Engineer: The target is an ASCH domain-containing protein from Nostocales: MIFSFSLTNKLSEQLNKPNPLLTGAKTVTRRNWSEKHAQQIVCAYQKGNGTHQAWSNMPYVKGAYRMGFVSLTSVPVFEKLANMPEEDVLAEGGLWASKQEFIEFIKMTPNDFVWVVRFKFFN

The starting nanobody, numbered sequentially like the target, is: QVQLVESGGGLVQAGGSLRLSCAASGALSSFIVMTWFRQAPGKEREFVAAVLIRSGSTTYLPSVKGRFTISRDNAKNTVYLQMSSLKPEDTAVYYCGGILVRRDDEGDEKEYWGQGTQVTVSS

This is the structural model for those sequences.
């Protein structure tokens, strides 16, 4: 499967900060997947296929390139944003000052649910 | 089809002030970040300031911190750069940029850039 990190790349550039995927600081991503897409990733993990391609954008986007790979360190879980640990702000990449700022940034509320994906990046 | 249009540039004496505007043709609240960059002749583009649209959190180039203020007015769909204590080294074309995230397309965000506005600071 393919994971796009286009937002991480663009945001780190816009904020003039090191790219947290490339530094290894980013070890979690929250995705608003459809149930169908999420179950494809969950099923692959349960079968021992937890490594996915990490791309700068979706491959059909002009200039997109493979940055490396992400190996999932746990099965993706569907969790309420209010339950996000504060330390995950750093694990998301540390581009926000707080959990509240992160939730507002992704245009969601504390009552919304997302798929939490924990991983290690390598290239 | 969002457009960003800068205005408010011009010629100003050292120590003077200018306010740059970046007007978005769509709702500013659809953006996650807005950033000012500048480019002087023969130099690389340089980050100046950024604001996270939902939280209002700001980041500044150290050499302009305390002199420049980035702000937003969601009602006018406009981001401002208030520049004070201007110096000849602040002379550049100033560009605004932004990232808009569309939740109906999985992982699809788009960068927008203005055409730039000239700021010239005379001694």
């Amino acid at each position: 499967m393919i994971f796009s990190f286009s937002l991480t790349n663009k945001l780190s550039e816009q904020l003039n900060k090191p790219n947290p995927l490339l530094t290894g600081a980013k070890t979690v991503t929250r995705r608003n997947w459809s149930e169908k897409h999420a179950q494809q990733i969950v099923c692959a993990y349960q079968k021992g296929n937890g490594t996915h391609q990490a791309w700068s954008n979706m491959p059909y986007v002009k200039g997109a390139y493979r940055m490396g790979f992400v190996s999932l360190t746990s099965v993706p879980v569907f969790e309420k944003l209010a339950n996000m640990p504060e330390e995950d702000v750093l694990a998301e990449g540390g581009l926000w000052a707080s959990k509240q700022e992160f939730i507002e940034f992704i245009k969601m509320t504390p009552n919304d649910f997302v798929w939490v994906v924990r991983f290690k990046f390598f290239n | 089809q969002v457009q960003l249009v800068e205005s408010g540039g011009g010629l100003v004496q050292a120590g003077g002030s200018l306010r740059l505007s970046c007007a978005a043709s769509g709702a500013l609240s659809s953006f996650i970040v807005m950033t000012w960059f500048r480019q002087a002749p023969g130099k690389e583009r340089e980050f100046v300031a950024a604001v996270l649209i939902r939280s209002g959190s700001t980041t500044y180039l150290p050499s302009v911190k305390g002199r420049f203020t980035i702000s937003r007015d969601n009602a006018k769909n406009t981001v401002y750069l208030q520049m004070s204590s201007l110096k000849p080294e602040d002379t550049a074309v100033y560009y605004c940029g932004g990232i808009l995230v569309r939740r109906d397309d999985e992982g699809d965000e788009k960068e927008y850039w203005g055409q730039g506005t000239q700021v010239t600071v005379s001694s």

Analyst: Every structure here, and every gain, loss or neutral effect, is computed rather than measured.

Engineer: In the first trial, does S29E/A50I impair binding to the target?

Analyst: Yes, predicted binding is severely impaired. Binder S29 in CDR1 only grazes target K107, and A50 in CDR2 lies just against target Q14 and L15. With both changed, no reliable bound arrangement emerges. The bulkier isoleucine may crowd that target helix, but neither change can be blamed alone.

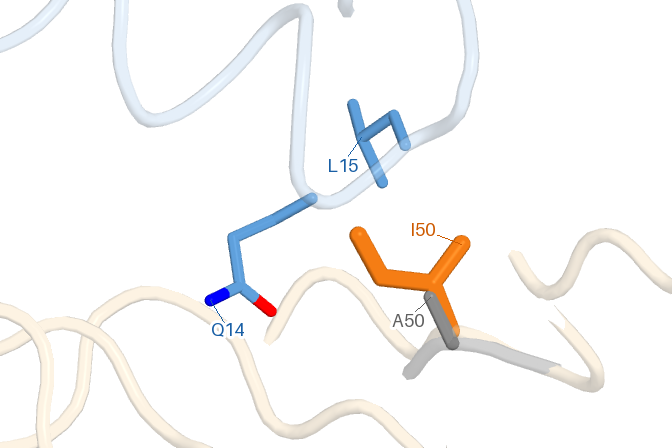
A50I is laid onto the earlier pose beside target Q14 and L15, with the old side chain gray, the new one orange and target residues blue. Only one of the repeated predictions is pictured each time, with dashes for its possible hydrogen bonds; the discussion ignores those that don't recur across predictions.

Engineer: Does G98A/I99L in CDR3 improve binding, or is it a liability?

Analyst: It's predicted to be a major liability. Binder G98 brushes target Q14, while I99 rests against target K10 and Q14. The variant cannot be placed with confidence. An added methyl and a shifted branch are small differences, which suggests that at least one position is sensitive to shape.

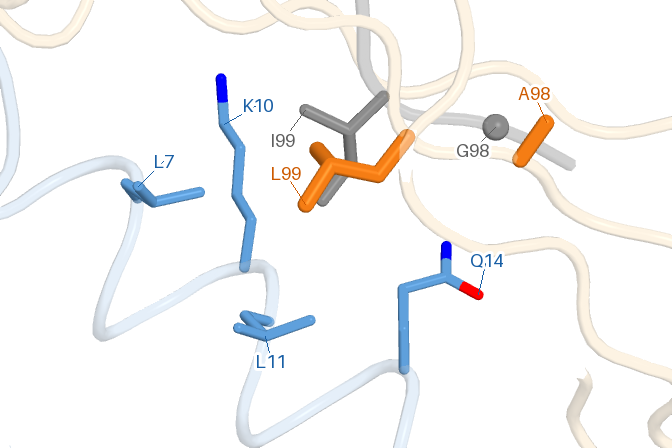
G98A/I99L is shown with target L7, K10, L11 and Q14.

Engineer: G107F would impair recognition of the target. True?

Analyst: True, modelled recognition is impaired. This CDR3 glycine hardly meets target S6, whereas phenylalanine lies against target L7 and I106. Binder E106 also gains contact with target S4, but binder R54 loses its packing on target K107. Glycine's flexibility may matter more than the added hydrophobic contact.

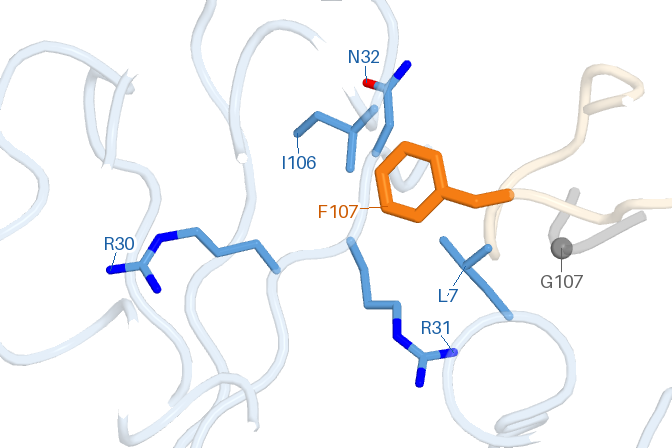
G107F is shown with target L7, R30, R31, N32 and I106.

Engineer: Does G97D, at the base of CDR3, impair binding?

Analyst: Yes, computed binding is weaker. Aspartate hydrogen-bonds to target Q14, which glycine scarcely reaches, and binder F47 gains contact there too. Binder E111 moves from like-charged target E13 and forms a salt bridge with target K10, but binder E109 loses its own bridge and packing with that lysine. In this parent sequence, the exchange seems unfavorable.

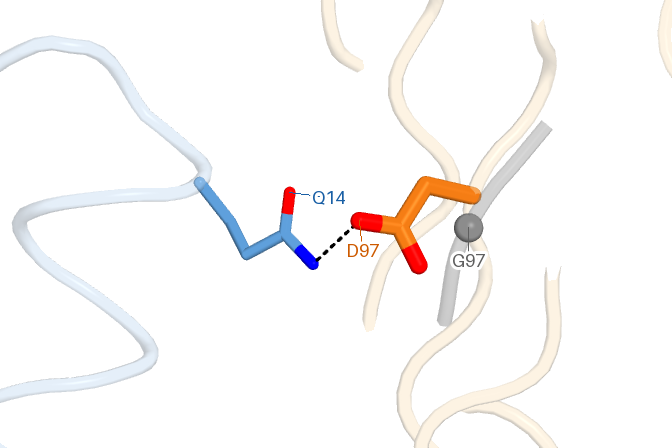
G97D is shown with target Q14.

Engineer: Is I99E an improvement or a liability?

Analyst: A large predicted liability. The binder's isoleucine fits against target K10 and Q14, and with glutamate there is no dependable pose. Although a nearby lysine could attract an acid, this spot probably needs nonpolar packing, and partly burying a charge is costly.

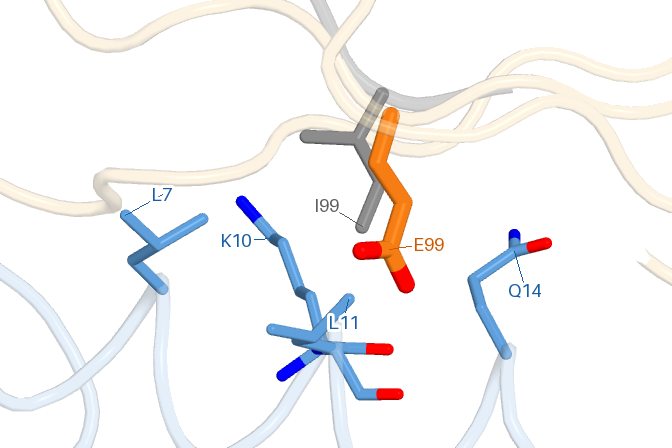
I99E is laid onto the earlier pose beside target L7, K10, L11 and Q14.

Engineer: S29D would impair recognition. True?

Analyst: Not true; predicted recognition stays about level. Serine and aspartate alike only skim target K107, with no salt bridge forming. Binder E106 picks up contacts with target S4, F5 and the S6 backbone, without a clear benefit. The starting nanobody remains the parent sequence.

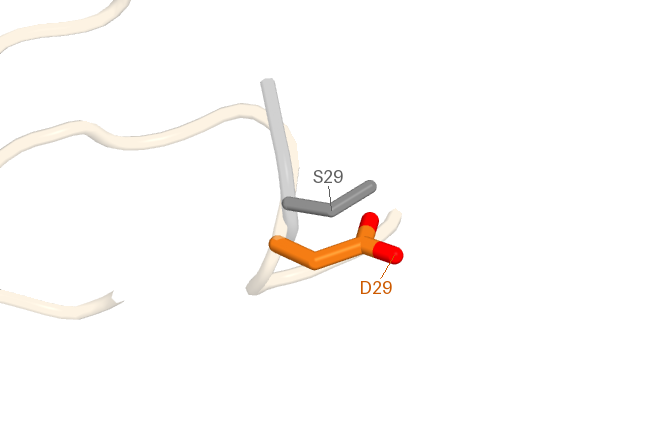
S29D is shown with no target residue close enough to draw.

Engineer: Does E106S in CDR3 impair binding?

Analyst: Yes, binding is expected to suffer. In this parent sequence the glutamate only brushes target W33, and serine makes no steady contact. Those contacts don't explain the loss.

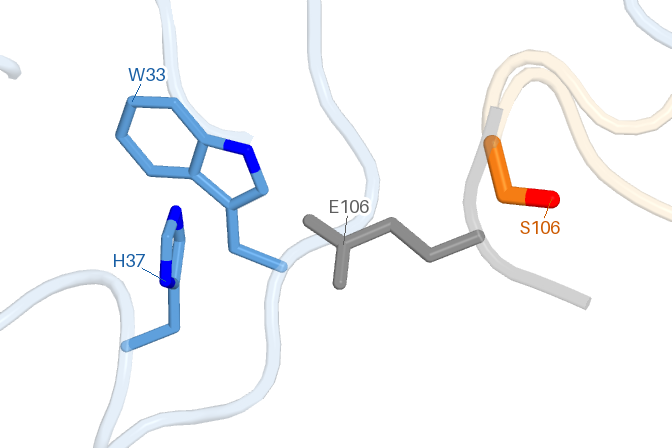
E106S is shown with target W33 and H37.

Engineer: Does E111D help binding, or is it a liability?

Analyst: It's a predicted liability. This CDR3 glutamate leans on target K10, though near the like charge of target E13. Aspartate, one methylene shorter, scarcely reaches K10. Binder E109 also loses its salt bridge to K10, and binder R54 its packing on target K107. Reach appears to matter even when charge is preserved.

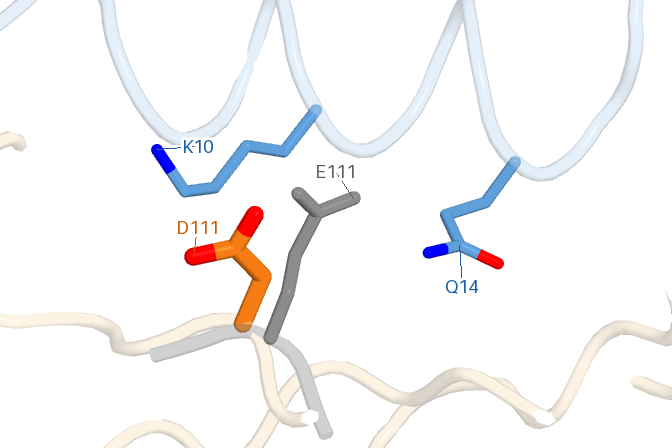
E111D is shown with target K10 and Q14.

Engineer: D104P would impair recognition. Is that true?

Analyst: No, recognition is predicted to improve. This CDR3 aspartate has no steady partner on the target, while proline settles against target I106 and M108. Its nonpolar ring suits those hydrophobic side chains and may also steady the loop. D104P joins the parent sequence.

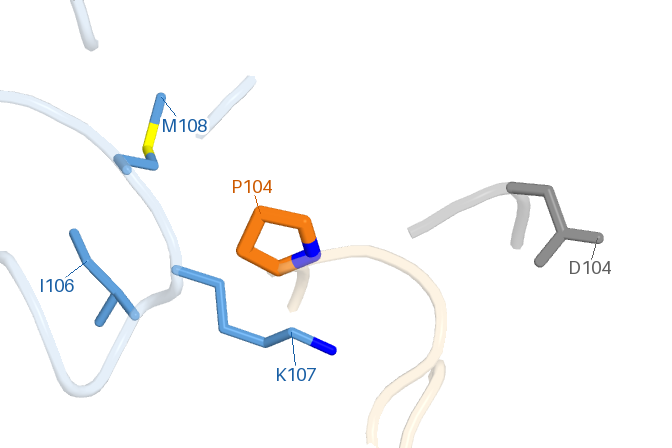
D104P is shown with target I106, K107 and M108, the old binder laid onto the new pose.

Engineer: Does V101L, also in CDR3, impair binding?

Analyst: No, it improves modelled binding. Both residues hydrogen-bond through their backbone to target K107, but leucine also packs against it. The longer side chain plausibly reaches the lysine's hydrocarbon stem. V101L is carried forward with D104P.

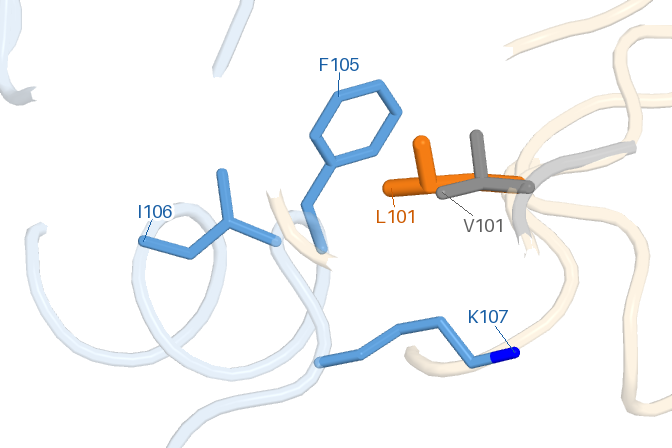
V101L is shown with target F105, I106 and K107.

Engineer: On this parent sequence, does G107F improve binding, or is it a liability?

Analyst: It's again a predicted liability. The glycine now has a backbone hydrogen bond to target S6, which phenylalanine trades for contact with target M58. Binder S30 gains a backbone bond to target K107, and binder L101 meets target I106, yet these don't compensate. A large ring probably disturbs how this loop sits.

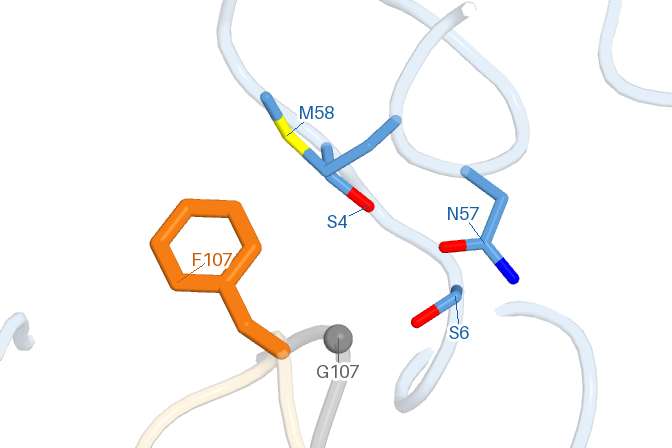
G107F is shown with target S4, S6, N57 and M58.

Engineer: L101I/E106D would impair recognition. True?

Analyst: True, computed recognition falls sharply. Isoleucine keeps the backbone bond to target K107 but loses leucine's packing. Binder E106 by now lies against target F5, L7 and R31, hydrogen-bonding to T8 and the backbone of S6 and L7. The shorter aspartate retains only R31, adding a salt bridge there, while binder S30 gains a bond to target K107. Losing the glutamate's network is a likely cause, though the trial doesn't separate the changes.

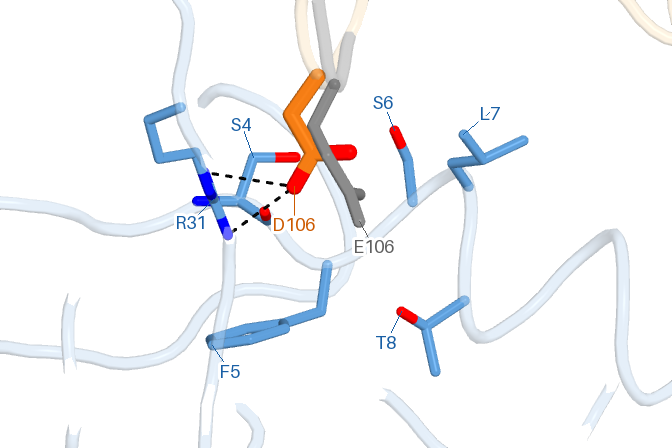
E106D is shown with target S4, F5, S6, L7, T8 and R31.

Engineer: Does G97D/E109W impair binding?

Analyst: No, predicted binding improves, and both changes enter the parent sequence. Binder D97 hydrogen-bonds to target Q14. In CDR3, W109 keeps glutamate's hydrogen bond to target S6 and its packing on S6, L7 and K10, giving up the K10 salt bridge and the L7 backbone bond.

Elsewhere, binder S30, F47 and L101 gain contact with target K107, Q14 and I106, respectively, and binder E111 is no longer close to target E13. Binder V33 loses target L11, and binder G107 its bond to target S6. Tryptophan's broad surface may make dispensable the salt bridge that G97D disrupted earlier, but the parent sequence differs too, so neither change earns sole credit.

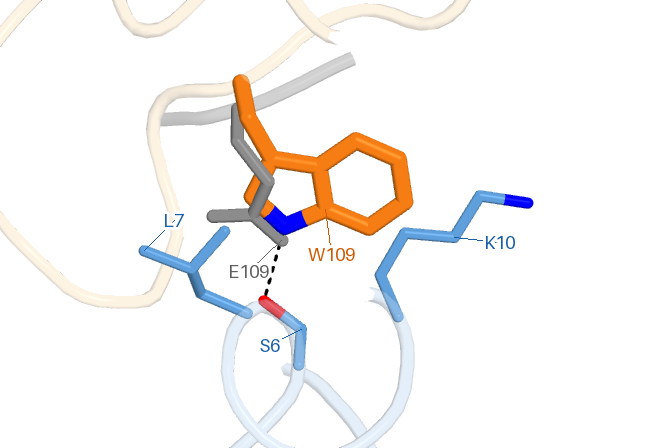
E109W is shown with target S6, L7 and K10.

Engineer: Is D97H an improvement or a liability?

Analyst: It's predicted to be a severe liability. Histidine touches target Q14 without aspartate's hydrogen bond. Binder V33 loses its packing on Q14, binder T35 its bond to the Q14 backbone, and binder E111 its packing on target K10. The ring seems too bulky for this cluster, and D97 stays.

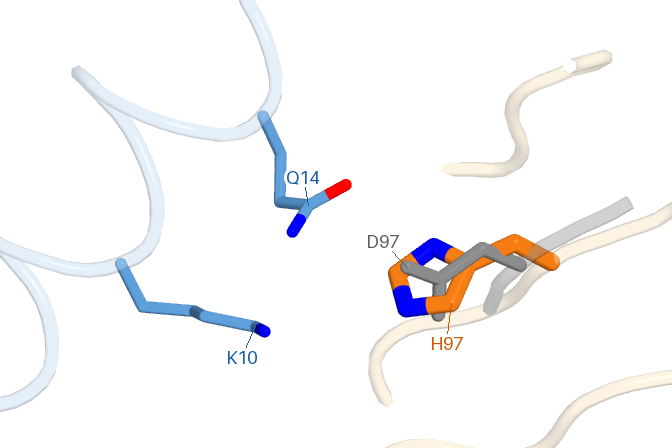
D97H is shown with target K10 and Q14.

Engineer: S29G would impair recognition. True?

Analyst: Not true; modelled recognition holds roughly steady, and the parent sequence keeps serine. Glycine, like serine, only grazes target K107. Together with S29D, this suggests a tolerant edge position and points toward A50I in the first trial, without proving it.

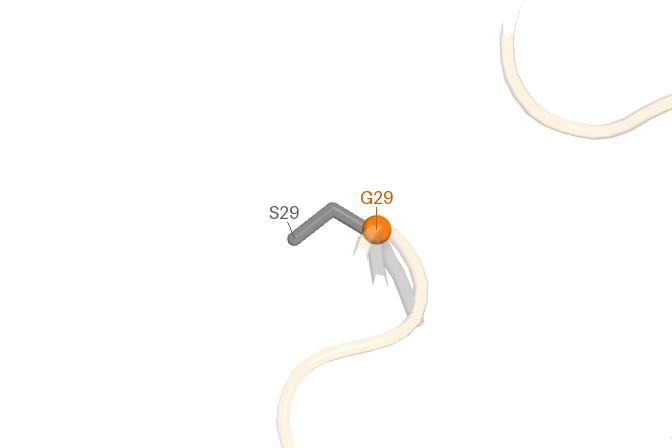
S29G is shown with no target residue near enough to draw.

Engineer: Which design is best overall?

Analyst: The one carrying G97D/V101L/D104P/E109W, which is predicted to bind far better than the start and has a confidently modelled interface: QVQLVESGGGLVQAGGSLRLSCAASGALSSFIVMTWFRQAPGKEREFVAAVLIRSGSTTYLPSVKGRFTISRDNAKNTVYLQMSSLKPEDTAVYYCDGILLRRPDEGDWKEYWGQGTQVTVSS

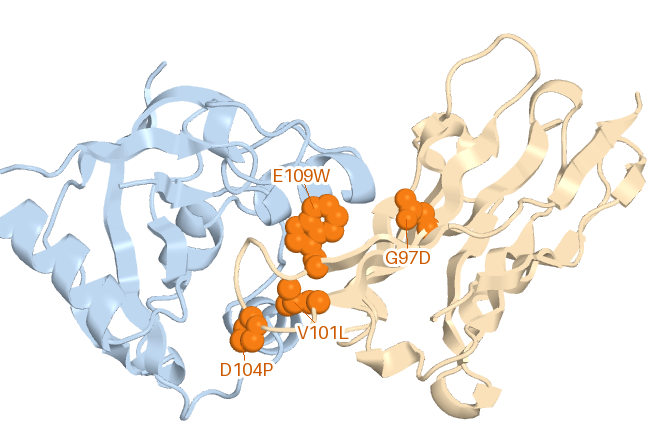
The whole final complex shows the target pale blue, the binder pale orange and the side chains that differ from the start as orange spheres.

Engineer: What does this target want from a binder?

Analyst: The predictions favor a close fit around target Q14, supplied by binder V33, T35, F37, F47 and nonpolar I99. Aspartate at 97 adds a hydrogen bond there, but appears in an improved design only alongside W109. Along target F5 to K10, they favor long glutamates at binder 106 and 111, glycine at 107 and, paired with D97, tryptophan at 109.

Along target E101 to M108, they favor nonpolar packing from binder L101 and P104, beside the unchanged I32 and L52, while binder S55 and S57 hydrogen-bond to target E101. Binder position 29 tolerates glycine or aspartate. The changes to avoid are an acid at 99, histidine at 97, phenylalanine at 107, shorter side chains at 106 or 111, and the pairs S29E/A50I and G98A/I99L.